# Designing a nanobody against a DJ-1/PfpI domain

The target is a DJ-1/PfpI domain-containing protein from Candidatus Solincola.

Target sequence: MDLSGKRIATLLGEGFQDQEALEPIGFFKSHGAEVTIVGEEKGAVHGLHGAILEAERTFNEANISEFDAIFIPGGRSPAYLRKFPDAVGFVRSFAETDKLIATICHAGQLLAAADLVKDLTLTGYPGIKEEMEQAGANFVDQPVVADRNVVSSRLPEDIPVFNEKVKELLSGKAKSSAA

Starting nanobody, numbered sequentially: QVQLVESGGGLVQAGGSLRLSCAVSGRTSSVGFTGWFRQAPGKEREFVAGISSDILLRYVADSAKGRFTISRDNAKNSVYLQMDSLKPEDTALYYCAAGNLSYSWGNPDESLYAYWGQGTQVTVSS

Predicted structure:
Amino acid sequence: MDLSGKRIATLLGEGFQDQEALEPIGFFKSHGAEVTIVGEEKGAVHGLHGAILEAERTFNEANISEFDAIFIPGGRSPAYLRKFPDAVGFVRSFAETDKLIATICHAGQLLAAADLVKDLTLTGYPGIKEEMEQAGANFVDQPVVADRNVVSSRLPEDIPVFNEKVKELLSGKAKSSAA
Amino acid sequence: QVQLVESGGGLVQAGGSLRLSCAVSGRTSSVGFTGWFRQAPGKEREFVAGISSDILLRYVADSAKGRFTISRDNAKNSVYLQMDSLKPEDTALYYCAAGNLSYSWGNPDESLYAYWGQGTQVTVSS
Repeated sequence: MDLSGKRIATLLGEGFQDQEALEPIGFFKSHGAEVTIVGEEKGAVHGLHGAILEAERTFNEANISEFDAIFIPGGRSPAYLRKFPDAVGFVRSFAETDKLIATICHAGQLLAAADLVKDLTLTGYPGIKEEMEQAGANFVDQPVVADRNVVSSRLPEDIPVFNEKVKELLSGKAKSSAA
Repeated sequence: QVQLVESGGGLVQAGGSLRLSCAVSGRTSSVGFTGWFRQAPGKEREFVAGISSDILLRYVADSAKGRFTISRDNAKNSVYLQMDSLKPEDTALYYCAAGNLSYSWGNPDESLYAYWGQGTQVTVSS
């Protein structure tokens, strides 16, 4: 399986967008990845549409060296998480490793709080465009964008191309598919 | 093949509790999600609660929220529905169902569940 042996931290707060969390998590696991749900507290985290995911680790418990990538789904979750210094600090510290940061929808709000979007080309939910540009980002409207170690997508309809791009970059097969 | 056997139904007074069990056997590695549905007399079958095989994902229908708890014991290949604060409108035939998708946000849709048990009756008297 293309992601066998890969360890992905999904960063999750209250109000996550159900489809944006569930479909990528399912895809990563089906390709052999180990997915750990990281939140500000252990226990139930509630999505916007009825899903309940179990946070297994807190940001203080999770060691960035345990993970090959982080995944940040959208919804209200990024705005919730950016209020917590340990969440912002985890993202900022992980970014220093140059390992993959995968984001969708509103997730750029958490990256901006971690001071990671200045001069970065990214996409996201159209409604965050002005916020990202004010933080110094080059915000574009495309289904998937990769710049440096950050991959970003916009909406649930982009999940299939998002998933394939994350798998490609994390498995080390991105160069063979660039033709 | 996946086989599902429900147990734990019965007669209980309003305000009481029951614990339903679903024993899952056969090709259990193909089961990604297990759910409970119920069908009251004269009504269509409805989703109650469900849980992923890795225990990380749950759904609970609004009618059961705060009263019913779903859990899973993978060592026993069993899924449980703890039903507290039971009401007469909870009276129904309760079915255990299983599907191969672990992470699908459309879990209330019966069409995602390929395997069904025969059901266990829950009757809540007023």

All structures and binding effects here are computed, and none has been tested by experiment.

## The CDR2 and CDR3 loops

Problem 1. The binder's Leu56 touches target Glu54 and Glu56, its Arg58 holds target Ile52 and Glu54, and its Tyr103 rests on target Leu22, Ile25, Gly26 and Lys29. What follows from changing leucine 56 to valine, arginine 58 to isoleucine and tyrosine 103 to valine?

Solution. The trio is predicted to weaken binding greatly. No reliable pose emerges, and this trial cannot apportion the blame.

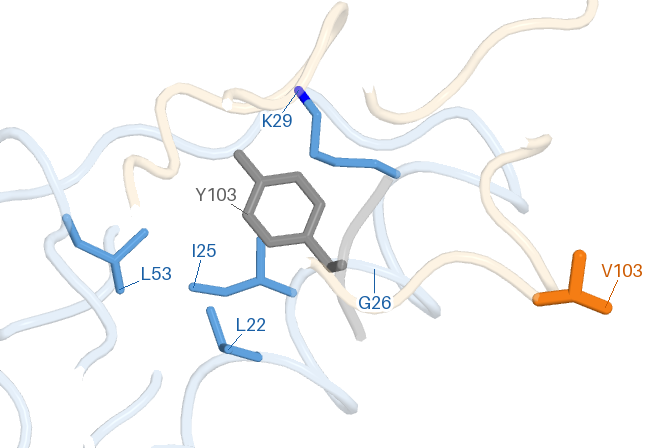
Tyrosine 103 (gray) to valine (orange), overlaid on the earlier pose, with target Leu22, Ile25, Gly26 and Lys29 (blue). The close-ups each come from a single predicted structure, whose polar contacts are dashed; a bond that most other predictions lack is treated as absent in the text.

Problem 2. Asn100 in CDR3 has no lasting target contact. Does changing asparagine 100 to proline matter?

Solution. It is predicted to weaken binding. Proline makes no steady contact either, and binder Tyr59 loses target Gly50. The rigid ring may distort CDR3.

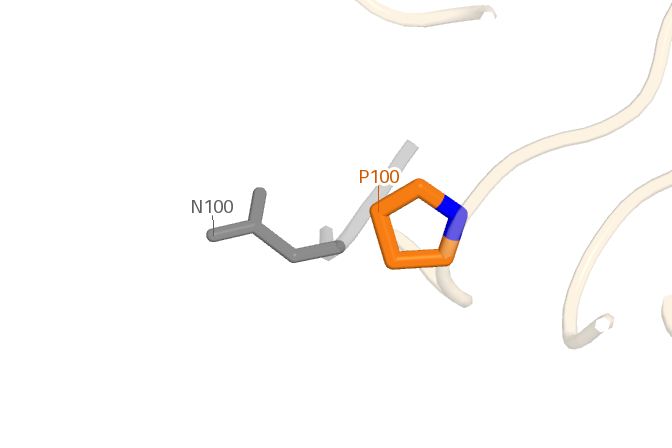
Asparagine 100 to proline, with no target residue close enough to draw.

## The target's strand edge and helix face

Problem 3. Arg58 in CDR2 packs against target Ile52, shares a backbone hydrogen bond with it, and forms a salt bridge with target Glu54. What about arginine 58 to glutamine?

Solution. Predicted binding weakens sharply. Only the backbone bond survives, probably because glutamine lacks arginine's charge and reach.

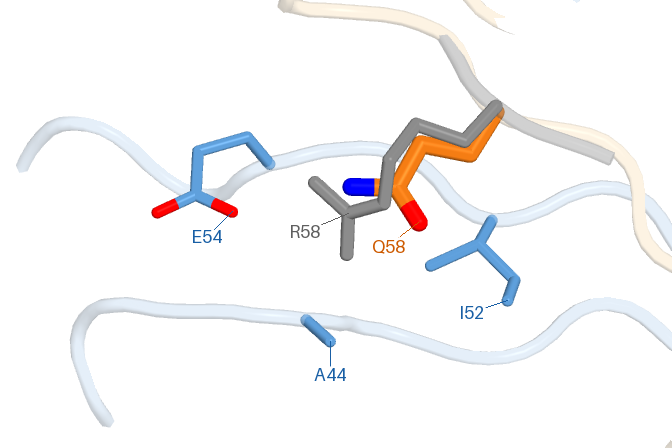
Arginine 58 to glutamine, beside target Ile52 and Glu54.

Problem 4. How does a hydrophobic replacement, arginine 58 to leucine, fare against the same target residues?

Solution. It too is predicted to weaken binding greatly. Again only the backbone bond remains, and binder Tyr103 loses target Leu22. A nonpolar side chain alone apparently cannot do arginine's job.

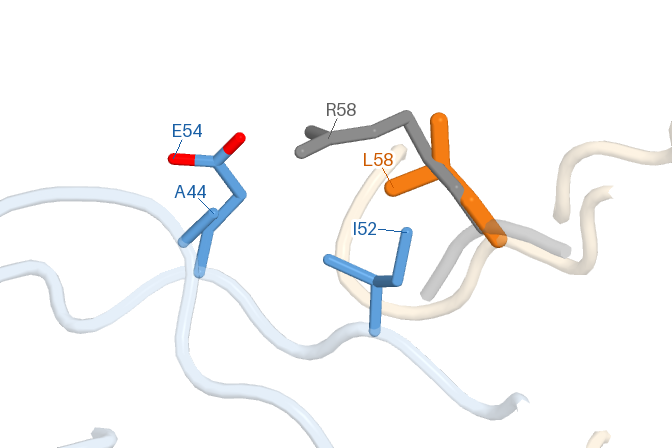
Arginine 58 to leucine, beside target Ile52 and Glu54.

Problem 5. Tyr103 in CDR3 lies on the target helix from Leu22 to Lys29. What does tyrosine 103 to isoleucine do?

Solution. The model predicts much weaker binding and finds no dependable pose. Glycine has no side chain, so target Gly26 likely leaves a flat patch better covered by a ring.

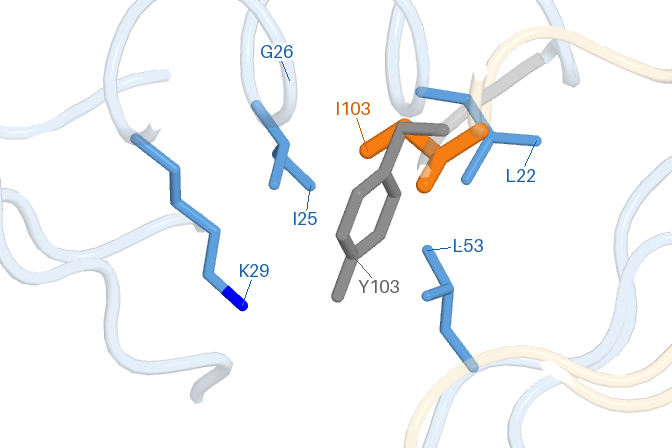
Tyrosine 103 to isoleucine, facing target Leu22, Ile25, Gly26 and Lys29.

Problem 6. Ile55 in CDR2 makes no steady target contact. What comes of isoleucine 55 to arginine?

Solution. This replacement is predicted to strengthen binding and joins the incumbent, the best design so far. Arg55 only grazes target Glu54, which explains little, though its positive charge may suit this acidic neighborhood.

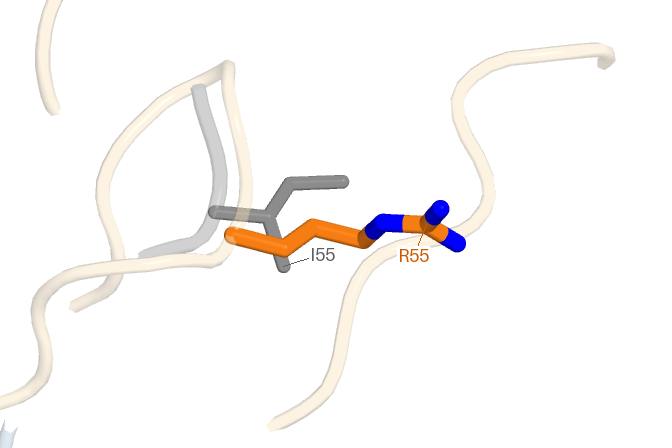
Isoleucine 55 to arginine, with no target residue close enough to draw.

Problem 7. With Arg55 in place, Arg58 still holds target Ile52 and Glu54. What does arginine 58 to leucine do now?

Solution. Once more, predicted binding weakens greatly. The salt bridge and Ile52 packing vanish, and binder Tyr103 leaves target Leu22. Arg55 seems to be no substitute.

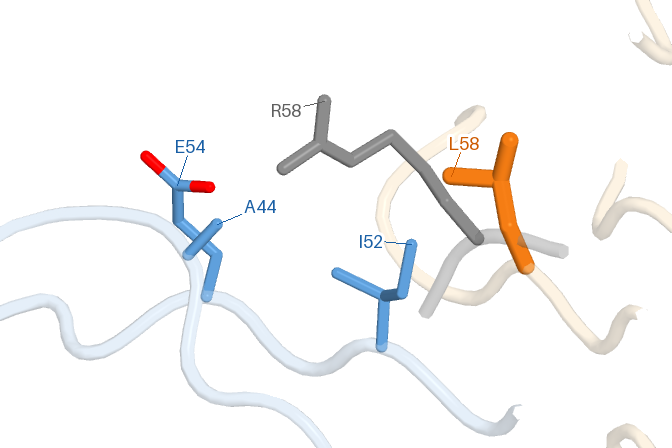
Arginine 58 to leucine, near target Ala44, Ile52 and Glu54.

Problem 8. Leu57 in CDR2 packs against target Leu22 and Leu53. What is the effect of leucine 57 to glycine?

Solution. Binding is predicted to weaken severely, with no trustworthy pose. Removing the side chain probably empties a hydrophobic pocket between the target's helix and strand.

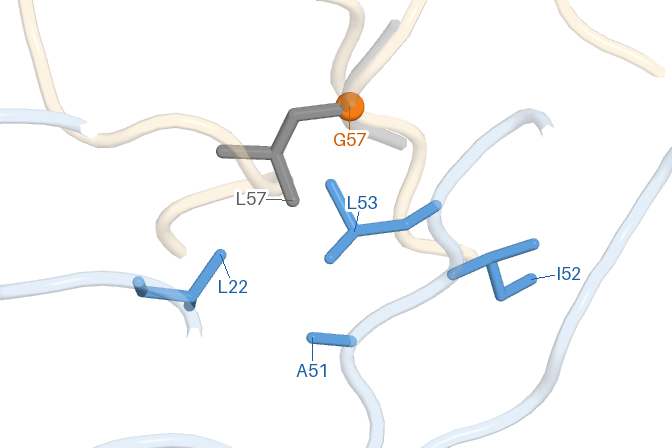
Leucine 57 to glycine, overlaid on the earlier pose, with target Leu22 and Leu53.

Problem 9. Binder Tyr59 covers target Gly50 and Ala51, Tyr103 covers the target helix, and Ser104 brushes target Leu22. What about tyrosine 59 to phenylalanine, tyrosine 103 to valine and serine 104 to tyrosine?

Solution. A large weakening is predicted, and the pose becomes uncertain. The new tyrosine apparently cannot make up for the lost one, though no replacement is isolated here.

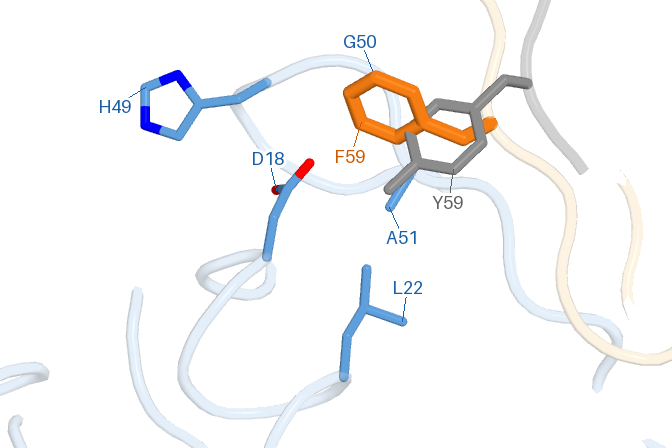
Tyrosine 59 to phenylalanine, near target His49, Gly50 and Ala51.

Problem 10. Binder Leu57 and Arg58 sit along the target's Ile52 to Glu54 strand, with Ser104 skimming target Leu22. How do leucine 57 to proline, arginine 58 to tryptophan and serine 104 to threonine fare?

Solution. Together they are predicted to weaken binding greatly. No convincing pose remains. Proline could disrupt the strand pairing, and tryptophan cannot form the salt bridge.

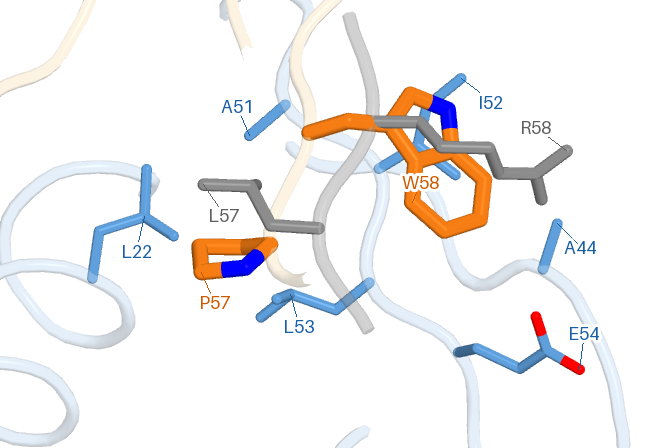
Leucine 57 to proline and arginine 58 to tryptophan, by target Leu22, Ile52, Leu53 and Glu54.

Problem 11. Binder Trp105 packs on target Asp18, Gln19 and His49, while Arg58 and Ser104 sit as before. What follows from arginine 58 to isoleucine, serine 104 to leucine and tryptophan 105 to isoleucine?

Solution. Predicted binding is far weaker, without a settled pose. Losing Arg58 could suffice, so this says little about the other positions.

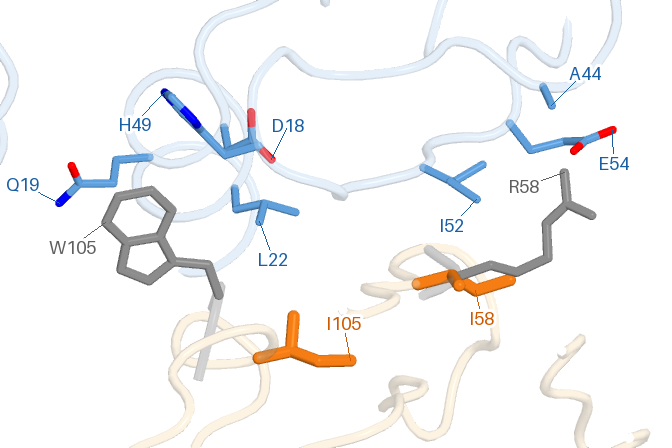
Arginine 58 to isoleucine and tryptophan 105 to isoleucine, by target Asp18, Gln19, His49, Ile52 and Glu54.

Problem 12. Binder Leu57 nestles against target Leu22 and Leu53. What happens with its isomer, leucine 57 to isoleucine?

Solution. Even this is predicted to weaken binding greatly, leaving no reliable pose. Isoleucine branches nearer the backbone, so shape probably matters here as well as hydrophobicity.

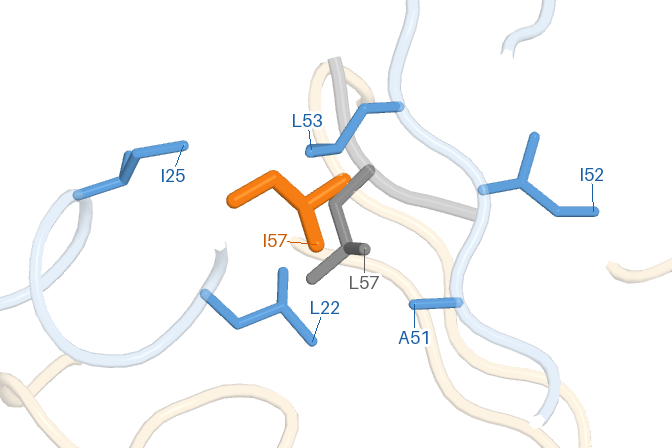
Leucine 57 to isoleucine, beside target Leu22 and Leu53.

Problem 13. Binder Tyr103 spans target Leu22, Ile25, Gly26 and Lys29. What does tyrosine 103 to valine do alone?

Solution. Much weaker binding is predicted. Valine, likely too short, makes no steady contact. Binder Tyr59 gains target His49 and binder Val60 gains a backbone hydrogen bond with target Gly50, but these do not compensate.

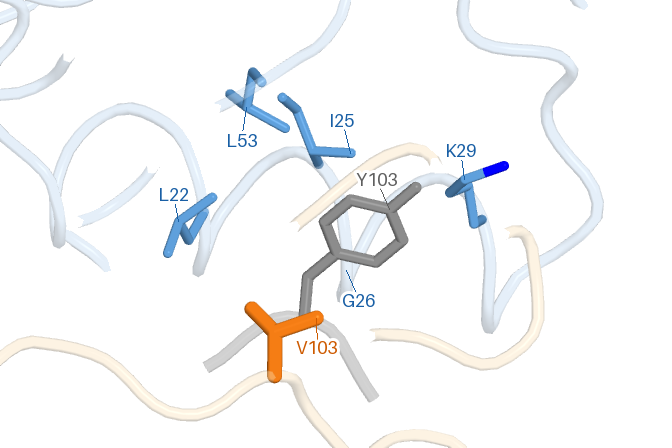
Tyrosine 103 to valine, facing target Leu22, Ile25, Gly26 and Lys29.

## The rim of the interface

Problem 14. In the incumbent, Leu56 packs on target Ile37 and Glu56 and pairs its backbone with target Glu54. What about leucine 56 to phenylalanine?

Solution. This is predicted to weaken binding. The backbone bond persists, but the ring rests on Glu54 and Glu56 and misses Ile37, perhaps a poor trade of nonpolar contact for acidic.

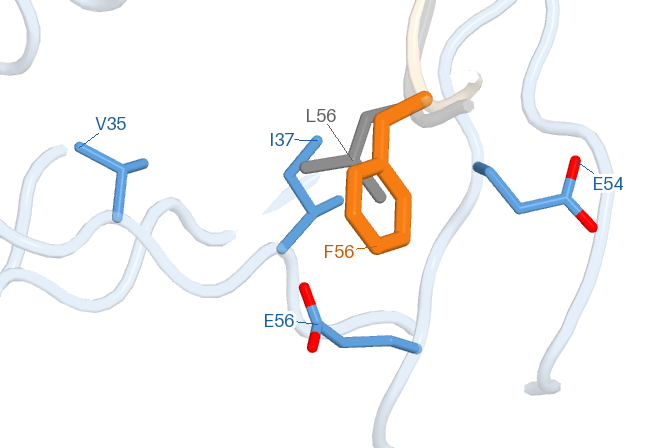
Leucine 56 to phenylalanine, near target Ile37, Glu54 and Glu56.

Problem 15. Binder Trp105 lies against target Asp18, Gln19 and His49. What results from tryptophan 105 to valine?

Solution. Predicted binding strengthens, and Val105 enters the incumbent. It keeps Asp18 and Gln19 but gives up His49. The contacts do not explain the gain, though a compact residue may fit this polar edge more easily.

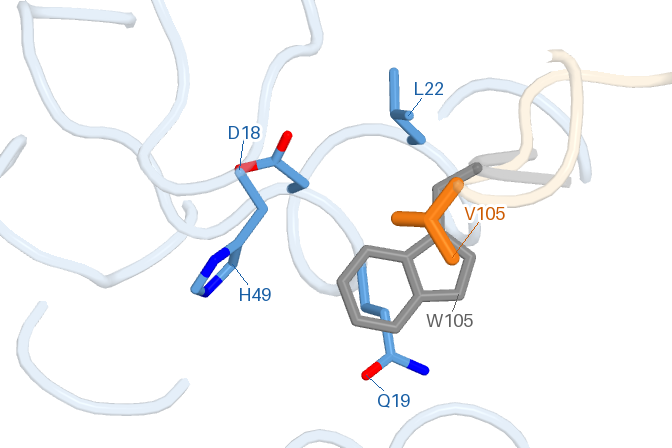
Tryptophan 105 to valine, near target Asp18, Gln19 and His49.

Problem 16. In CDR3, Ser102 just reaches target Gly26, while Pro108 and Leu112 have no steady target contact. How do serine 102 to glutamate, proline 108 to isoleucine and leucine 112 to alanine fare?

Solution. The set is predicted to strengthen binding, and all three carry forward. Glu102 forms a salt bridge with target Lys29, which binder Tyr103 stops touching. Ile108 and Ala112 stay off the interface. The charge pair is a plausible cause, but no trial isolates it.

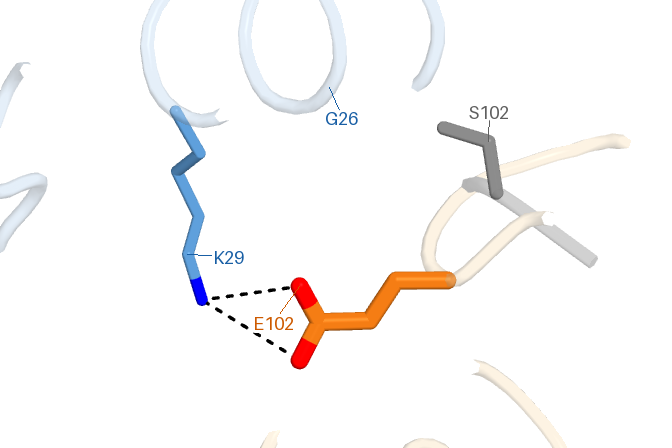
Serine 102 to glutamate, beside target Gly26 and Lys29.

## The patch around target Leu22

Problem 17. Binder Leu57 now touches target Leu22, Ala51 and Leu53, Tyr59 touches target Gly50 and Ala51, and Tyr103 touches target Leu22, Ile25, Gly26 and Leu53. What about leucine 57 to tyrosine, tyrosine 59 to isoleucine and tyrosine 103 to asparagine?

Solution. The combination is predicted to weaken binding greatly. Tyr57 keeps leucine's partners, but Ile59 only brushes Gly50 and Asn103 retains just Leu22 and Ile25. Binder Val105 gains a backbone hydrogen bond to target Glu23, while binder Leu56 loses target Ile37. Thinner packing is the likely cost.

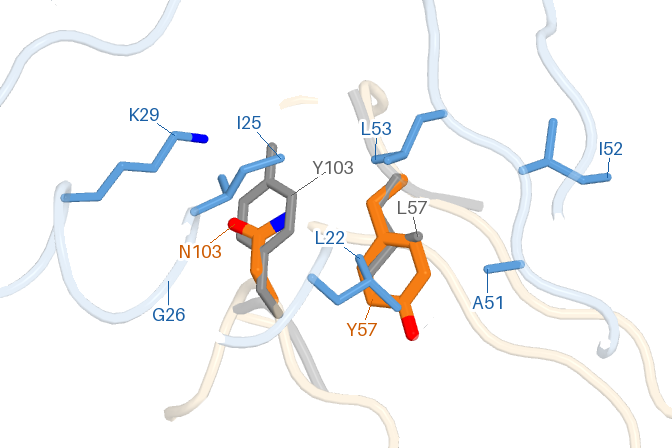
Leucine 57 to tyrosine and tyrosine 103 to asparagine, by target Leu22, Ile25, Gly26, Ala51 and Leu53.

## What this target wants

The best design is the incumbent from trial 16, carrying Arg55, Glu102, Val105, Ile108 and Ala112. Its modeled interface is confident, and it is predicted to bind far more strongly than the start.

Final sequence: QVQLVESGGGLVQAGGSLRLSCAVSGRTSSVGFTGWFRQAPGKEREFVAGISSDRLLRYVADSAKGRFTISRDNAKNSVYLQMDSLKPEDTALYYCAAGNLEYSVGNIDESAYAYWGQGTQVTVSS

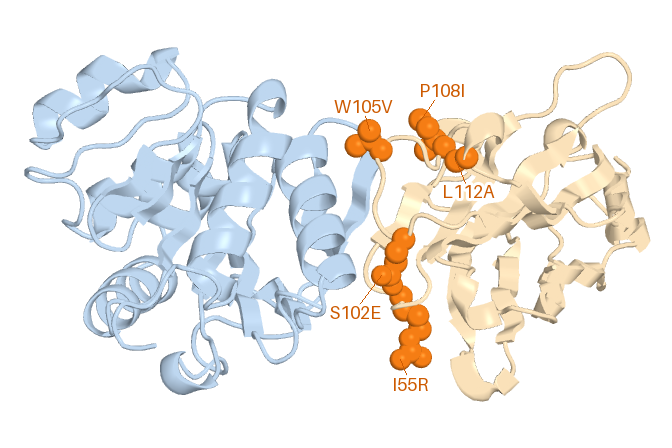
The final complex, target pale blue and binder pale orange, with changed side chains as orange spheres.

The predictions favor a CDR2 that pairs its backbone with target Ile52 and Glu54. There the binder needs a long, positive Arg58 for target Glu54, Leu57 against target Leu22 and Leu53, and Leu56 reaching target Ile37. Binder Tyr59 covers target Gly50 and Ala51, though it is never varied alone. In CDR3, they favor the broad ring of Tyr103 on the target helix.

Around this core, the models prefer arginine at binder position 55 and a compact valine at 105, with acidic Asp54 and Glu102 facing target Lys29. They disfavor uncharged residues at 58, glycine or isoleucine at 57, smaller side chains at 103, phenylalanine at 56 and proline at 100.